Interviewer: The target is an AdoMet activation domain-containing protein from Bacillota: MKIERQEVLRYLGYRQQTLDTAMDTLLRECLAEMEGTLRKSYVYDIYPVEIKGDQVKLLSTNLTFPSKDLCQHLQNSDRCVLMAATLGLKIDQKIAFYSRFELTKGIIMDACATTAIEALCDEVQLEVAAKAEQEGYTITNRYSPGYGDLSLTHQKDILKVLNTYPRIGLTVNENYLMLPRKSVTALIGLEKYAGHKETAVAKDKCNNCLAKNCRFRRGGDISEEKP

The starting design is an 89-residue minibinder: GKKVIISAGKLLDAIEEAIAKLKELGDEEKLKEIKKLQKKFDKIIEKNSGGKKLNYAQKRKKNVIVDEEDAKRVFKLAGEAEEKLEKRK

Folding the sequences together gives this model.
């Protein structure tokens, strides 16, 4: 997994390359230290989806999500993937240590780790897309609790359904904060296409990859809200 | 005072973590202190958003400028509470 320097800078609030030497050195140190610290893991399972009123039900589970935004996101999906991913506890410990004793380094390390967990989720999504393609499905983007009107209170039940604690060491506290902290849960819709469509979507992922499309779609503002 | 640019999400998550741990420890004095900091940062974040409350996802994408000593105090309180809870185990 390669961590994109430009994405870290966006999380730190930089628009262009304006780092002074001290900040550049600190960023390179954080990236190097993080590489040796990550303990990446992920799980996902697939569930049939039923949408009724403004609720999404994952069949074969107790999960029901009252959310108009999730209904819209999954409106063309008859199945969804429920996923969880984590960077492990060690990077959390380093971020906490630096945040307490060297705040600037803690802020930079946190941004590095945020970029890394998103990169891990992108890798999981690519794996899901490849498997879905083999069964005649395309995928939606990820949708996570805490976005739109999908309540963060569902986090505990999502982790229980995925059995994340024994599988990847992931749990949640009473305030809906995941442990390890650099972790993600998400739903990905599976949409069946009209039979004769080729697998151009999966092949076009490299042509539509972040580096090429980021340049045209960047807009230059990381504060912009996009689910 | 000296200022720092920090993610609203990072700051608020550390505050919520500190509150939970201080409640578990029964440290009323530090719990009162962290709640004052929480209130202060909530006002700063709300002011920077034109008076509108941000949802979870919006907060995680928003950077704010705060007093460096206030931010350091949050992380010190969170770290000390974590350290004390680890010693109980």
């Amino acid at each position: 997994m390669k961590i994109e320097r430009q994405e870290v800078l966006r999380y730190l609030g930089y628009r262009q390359q304006t780092l002074d030497t001290a900040m550049d050195t600190l960023l390179r140190e954080c990236l190097a230290e993080m590489e040796g610290t990550l303990r990446k893991s992920y799980v996902y399972d697939i569930y049939p989806v039923e949408i009724k009123g403004d609720q999404v039900k994952l069949l074969s589970t107790n999960l029901t999500f009252p959310s108009k935004d999730l209904c819209q996101h999954l409106q063309n999906s008859d199945r969804c993937v429920l996923m969880a991913a984590t960077l492990g506890l060690k990077i959390d410990q380093k971020i906490a240590f630096y945040s307490r004793f060297e705040l600037t380094k803690g802020i930079i390390m946190d941004a590095c780790a945020t970029t890394a967990i998103e990169a891990l989720c992108d890798e999981v999504q690519l794996e899901v897309a490849a498997k879905a393609e083999q069964e005649g499905y395309t995928i939606t983007n990820r949708y996570s609790p805490g976005y739109g009107d999908l309540s963060l209170t569902h986090q505990k039940d999502i982790l229980k359904v995925l059995n994340t604690y024994p599988r990847i060491g992931l749990t949640v506290n009473e305030n809906y904060l995941m442990l390890p902290r650099k972790s993600v849960t998400a739903l990905i819709g599976l949409e069946k296409y009209a039979g004769h469509k080729e697998t151009a979507v999966a092949k076009d992922k490299c042509n539509n990859c972040l580096a090429k499309n980021c340049r045209f779609r960047r807009g230059g503002d990381i504060s912009e809200e996009k689910p | 005072g000296k200022k720092v640019i920090i993610s609203a999400g990072k700051l608020l998550d550390a505050i919520e973590e500190a509150i939970a741990k201080l409640k578990e420890l029964g440290d009323e004095e530090k719990l009162k202190e962290i709640k004052k900091l929480q209130k202060k940062f909530d006002k700063i974040i709300e002011k920077n958003s034109g008076g509108k409350k941000l949802n979870y996802a919006q907060k995680r994408k928003k950077n704010v400028i705060v007093d460096e000593e206030d931010a350091k105090r949050v992380f010190k309180l969170a770290g000390e509470a974590e350290e004390k809870l680890e010693k109980r185990k």

What does the site look like?

Designer: It is largely helical. The target offers hydrophobic Leu103 and Ile107, charged Arg100 and Asp110, and loops bearing Tyr147 and Arg181. All structures and binding effects here are computed predictions, not measurements.

Interviewer: The binder's Gly79, in helix 4, grazes target Arg100. Evaluate Gly79Asp: better binder, worse binder, or equivalent?

Designer: A far worse binder, as predicted. No reliable pose emerges, so contacts cannot explain it. Possibly there is little room for a side chain here. The starting design remains the baseline, our best so far.

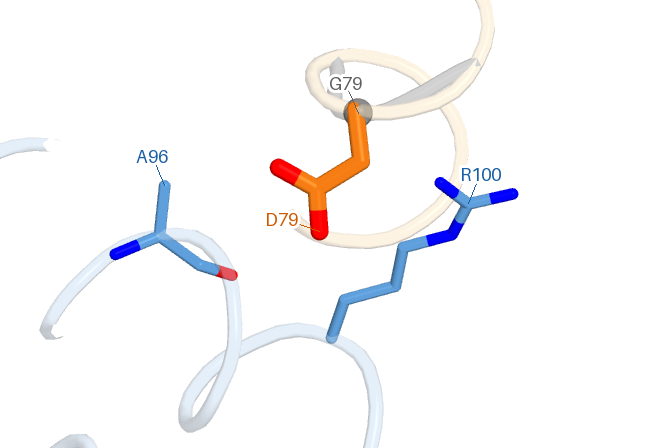
Gly79Asp is laid onto the earlier pose near target Ala96 and Arg100, with the old residue gray, the new one orange and target residues blue. Dashes in these pictures mark polar contacts in a single prediction; the text counts only contacts that most of the models share.

Interviewer: Binder Val4, in strand 1, lightly touches target Ile107. Explain whether Val4Glu gains or loses affinity compared with the baseline.

Designer: It loses a great deal of predicted affinity and is dropped. Its placement is also uncertain, so I can only suggest that a charge is poorly tolerated beside this hydrophobic patch.

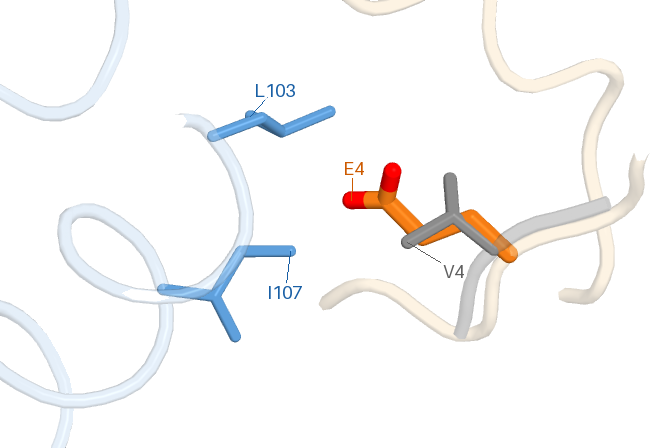
Val4Glu is laid onto the earlier pose near target Leu103 and Ile107.

Interviewer: Binder Glu17, in helix 1, forms a salt bridge with target Arg181. Tell me whether Glu17Trp gains or loses affinity.

Designer: Neither; modelled affinity is about unchanged, and the baseline stays. Tryptophan rests against target Leu179 and Arg181, perhaps making up in packing what it gives up in charge pairing.

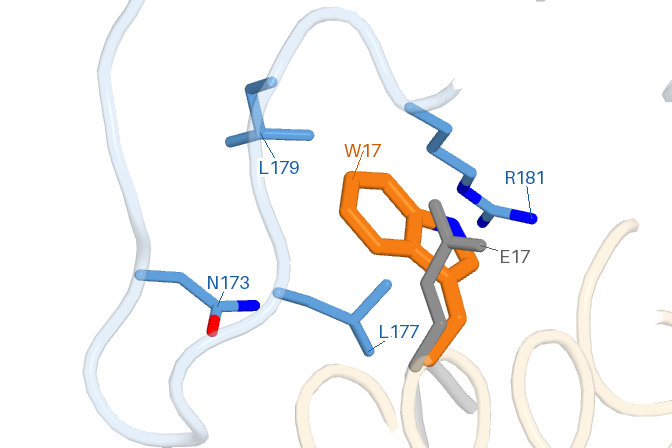
Glu17Trp is shown with target Asn173, Leu177, Leu179 and Arg181.

Interviewer: Binder Ser7, in strand 1, has no consistent contact with the target. Is Ser7Arg better, worse or equivalent?

Designer: It is predicted to bind better and becomes the baseline. Arginine forms a salt bridge with target Asp110, probably because it has the reach and charge that serine lacks. Binder Arg60 also no longer sits near target Lys182, which may ease repulsion.

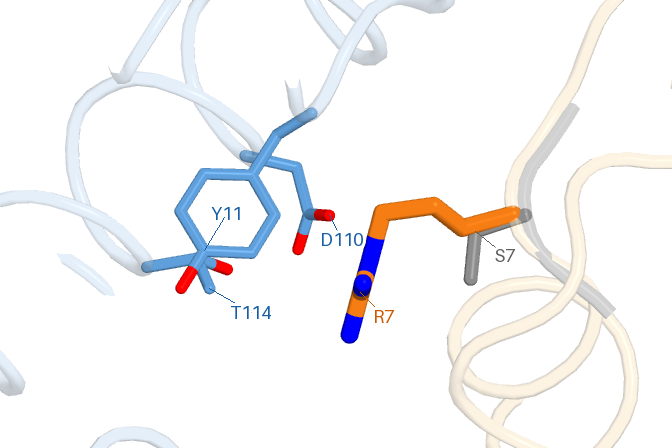
Ser7Arg is shown with target Tyr11, Asp110 and Thr114.

Interviewer: Binder Lys10, in helix 1, hydrogen-bonds to target Ser99 and lies against Ile107 and Asp110. Does Lys10Leu gain or lose affinity against this baseline?

Designer: It gains predicted affinity and is carried forward with Ser7Arg. Leucine gives up the hydrogen bond but keeps both packing partners. Elsewhere, binder Glu16 pairs with target Arg181, and binder Phe75 meets target Arg100. Leucine likely suits the target's Ile107 better, since burying it costs less than stripping water from a lysine, and binder Arg7 already supplies a positive charge nearby.

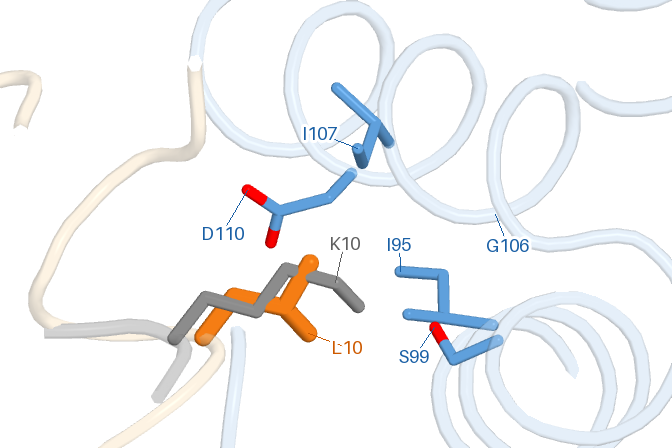
Lys10Leu is shown with target Ile95, Ser99, Gly106, Ile107 and Asp110.

Interviewer: Binder Glu83, in helix 4, makes a salt bridge to target Arg100. Tell me whether Glu83Asp gains or loses affinity.

Designer: Neither; computed affinity holds about level, so glutamate stays. The shorter acid keeps the bridge, which may be why little changes. The backbone of binder Gly79 gains a hydrogen bond to that arginine, while binder Glu16 loses its bridge and binder Asn55 leaves target Tyr147.

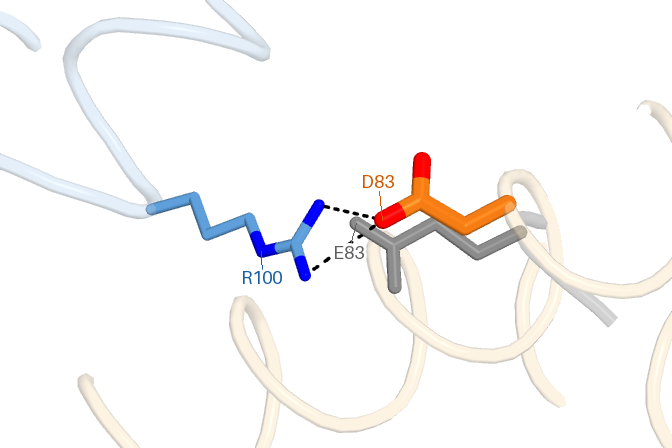
Glu83Asp is shown with target Arg100.

Interviewer: In the baseline, binder Glu17 both leans on target Arg181 and pairs with its charge. Evaluate Glu17Pro: better, worse or equivalent?

Designer: Roughly equivalent in the prediction, and not adopted. Proline only brushes target Leu177 and Arg181. Binder Glu16 loses its bridge too, and the backbone hydrogen bond between binder Ala57 and target Gly146 disappears. Proline often disturbs helices, yet both it and tryptophan are tolerated, suggesting that this glutamate contributes little.

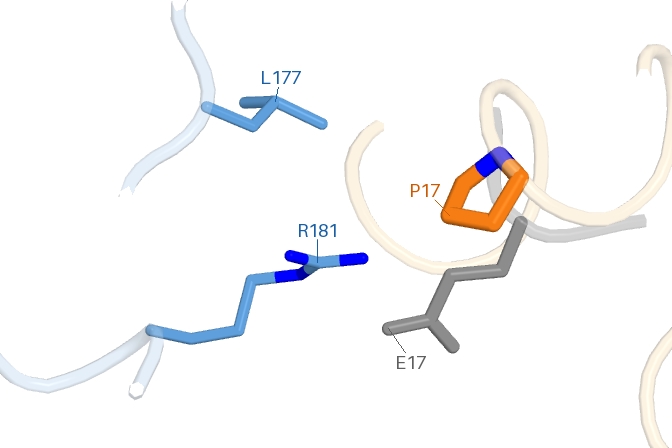
Glu17Pro is shown with target Leu177 and Arg181.

Interviewer: Binder Ile5, in strand 1, skims target Leu12 and Ile107. Explain whether Ile5Leu gains or loses affinity relative to the baseline.

Designer: Neither; predicted affinity is essentially conserved, and isoleucine stays. Leucine makes glancing contact with the same residues and target Gly13, while binder Glu16 loses its polar contacts. Exchanging similar hydrophobic side chains probably matters little where contact is so light.

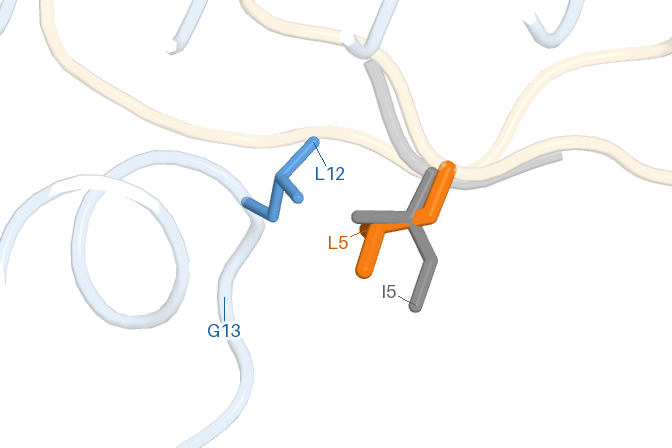
Ile5Leu is shown with target Leu12 and Gly13.

Interviewer: Binder Lys61, in helix 3, forms a salt bridge with target Glu118. Does Lys61Phe gain or lose affinity?

Designer: Neither; expected affinity is about the same, and the baseline stands. The ring settles against target Tyr11 and Thr114, plausibly offsetting the lost bridge. Binder Glu16 also parts from target Leu177 and Arg181.

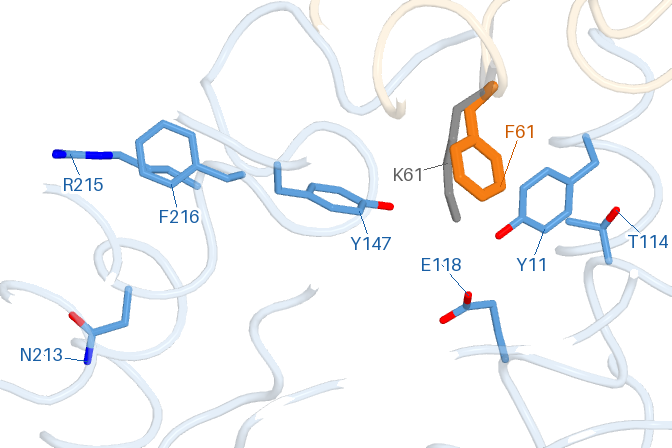
Lys61Phe is shown with target residues including Tyr11, Thr114, Glu118 and Tyr147.

Interviewer: Binder Tyr56, also in helix 3, rests on target Leu152 and Leu177. Is Tyr56Gly a better binder, a worse one, or equivalent?

Designer: About equivalent, as modelled, so it is not kept. Glycine makes no lasting contact with the target. Removing the whole ring has little effect, which suggests that its packing is worth less than it looks.

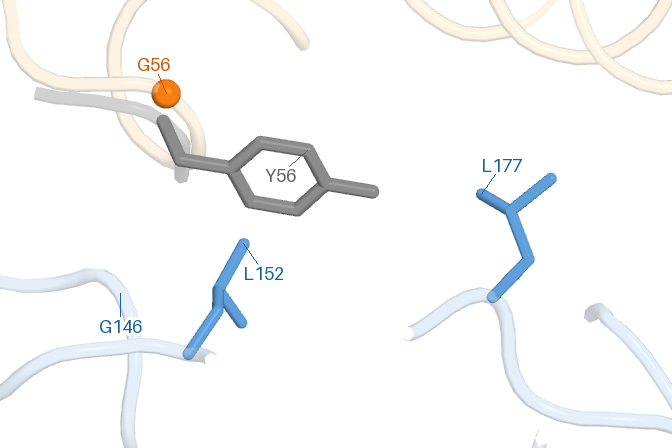
Tyr56Gly is shown with target Gly146, Leu152 and Leu177.

Interviewer: Take that same tyrosine, against those target leucines. Explain whether Tyr56Asp gains or loses affinity compared with the baseline.

Designer: Neither; computed affinity is broadly conserved, and tyrosine remains. Aspartate just reaches target Gly146 and Leu152, and binder Ala57 loses its backbone hydrogen bond. With both glycine and an acid tolerated, this position appears permissive.

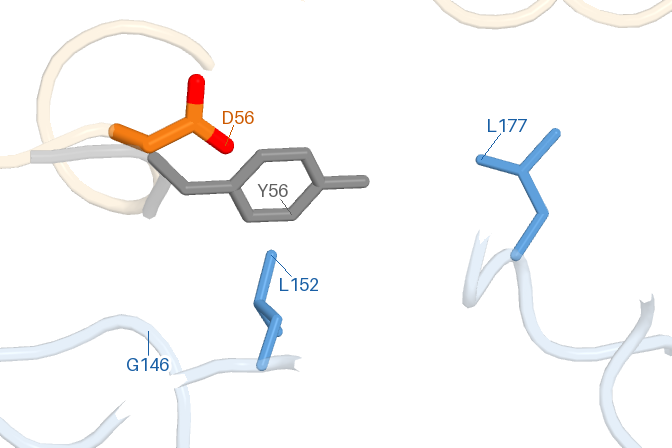
Tyr56Asp is shown with target Gly146, Leu152 and Leu177.

Interviewer: Binder Glu16, in helix 1, hydrogen-bonds to the target's Asn175, lies against its Leu177 and bridges to its Arg181. Tell me whether Glu16Lys gains or loses affinity.

Designer: Neither; predicted affinity hardly moves, and the baseline stays. Lysine hydrogen-bonds to the backbone of target Asn175 and still meets Leu177, as binder Asp13 now does too. Binder Asn55 and Ala57 lose contacts. The charge reversal removes the bridge, but many equivalent variants also lose it, so it is probably dispensable.

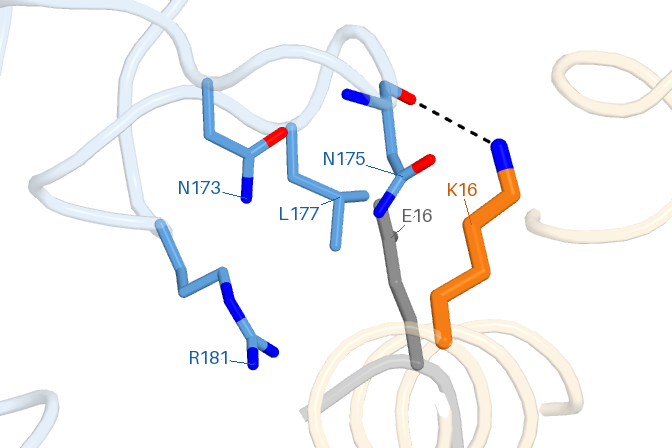
Glu16Lys is shown with target Asn173, Asn175, Leu177 and Arg181.

Interviewer: Binder Ile6, in strand 1, sits against target Ile107. Evaluate Ile6Trp: better, worse or equivalent?

Designer: Far worse in predicted binding, so isoleucine stays. Tryptophan contacts target Leu103 as well as Ile107, and binder Arg7 meets target Tyr11. However, binder Asn55 and Tyr56 come away from target Tyr147 and Leu152, and binder Glu16 loses its bridge. The bulky ring may shift how the binder sits, though these contacts alone don't explain so large a drop.

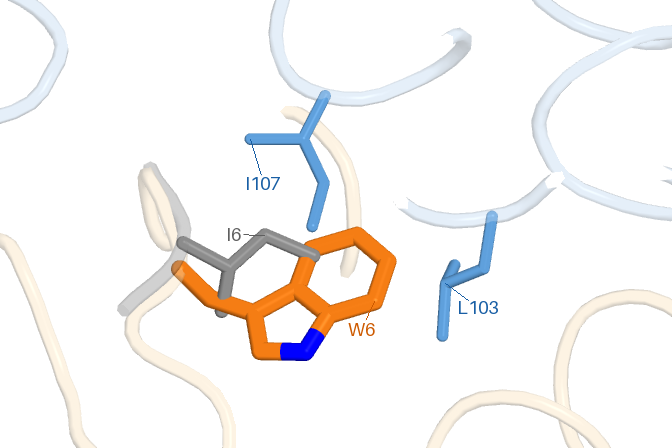
Ile6Trp is shown with target Leu103 and Ile107.

Interviewer: Binder Arg7 bridges to target Asp110 but also lies near the positive charge of target Lys182. Does Arg7Tyr gain or lose affinity against the baseline?

Designer: It loses predicted affinity, and arginine is retained. Tyrosine lies against target Tyr11 and Thr114, but the salt bridge is gone, along with some contacts from binder Glu16, Asn55 and Ala57. Arginine outperforms both serine and tyrosine, which points to charge pairing as this position's main contribution.

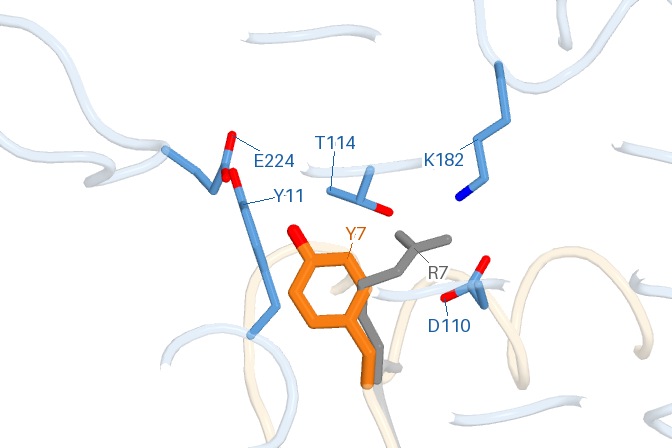
Arg7Tyr is shown with target residues including Tyr11, Asp110, Thr114 and Lys182.

Interviewer: Binder Lys61 still pairs with target Glu118. Tell me whether Lys61Arg gains or loses affinity.

Designer: Neither; modelled affinity is about unchanged, and lysine stays. Despite keeping the charge, arginine leans on target Tyr147 instead of forming the bridge. As with phenylalanine, packing seems able to substitute. Binder Ala57 takes over from Tyr56 against target Leu152, while binder Glu16 and Asn55 lose contacts at little apparent cost.

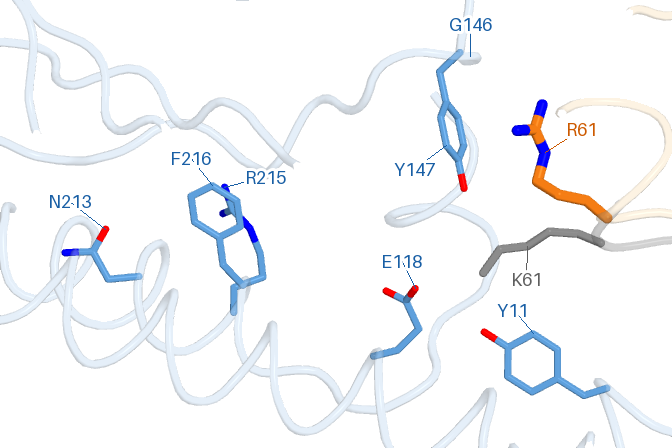
Lys61Arg is shown with target residues including Tyr11, Glu118, Gly146 and Tyr147.

Interviewer: Which design is best overall?

Designer: Ser7Arg/Lys10Leu, which is predicted to bind far better than the start and has a confidently modelled interface: GKKVIIRAGLLLDAIEEAIAKLKELGDEEKLKEIKKLQKKFDKIIEKNSGGKKLNYAQKRKKNVIVDEEDAKRVFKLAGEAEEKLEKRK

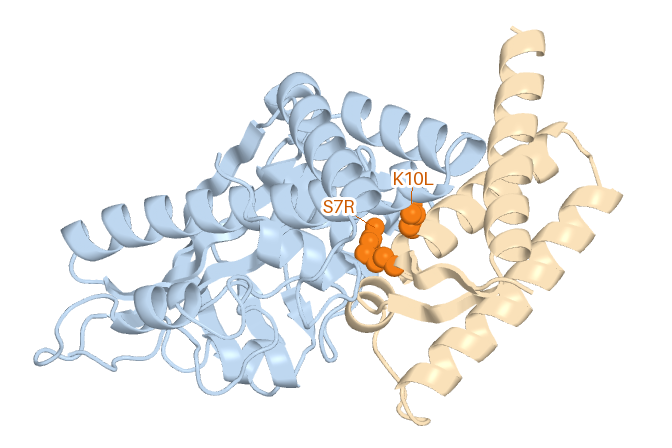
The whole complex is shown with the target pale blue, the binder pale orange and the Ser7Arg/Lys10Leu side chains as orange spheres.

Interviewer: What does this target want from a binder?

Designer: The predictions favor a close fit around target Ile107 and Asp110. On the binder, that means a moderately sized hydrophobic side chain such as isoleucine at 6, arginine at 7 to pair with the aspartate, and leucine rather than lysine at 10. In helix 4, binder Lys72 and Phe75 cover target Leu103, although no replacement tests them, and either acid at binder position 83 pairs with target Arg100.

Binder positions 16, 17, 56 and 61 accept quite different side chains, and position 5 accepts a similar one, without a clear predicted gain. What the predictions disfavor is an acid in place of binder Val4 or Gly79, the bulk of tryptophan at 6, and trading the salt bridge at 7 for aromatic packing.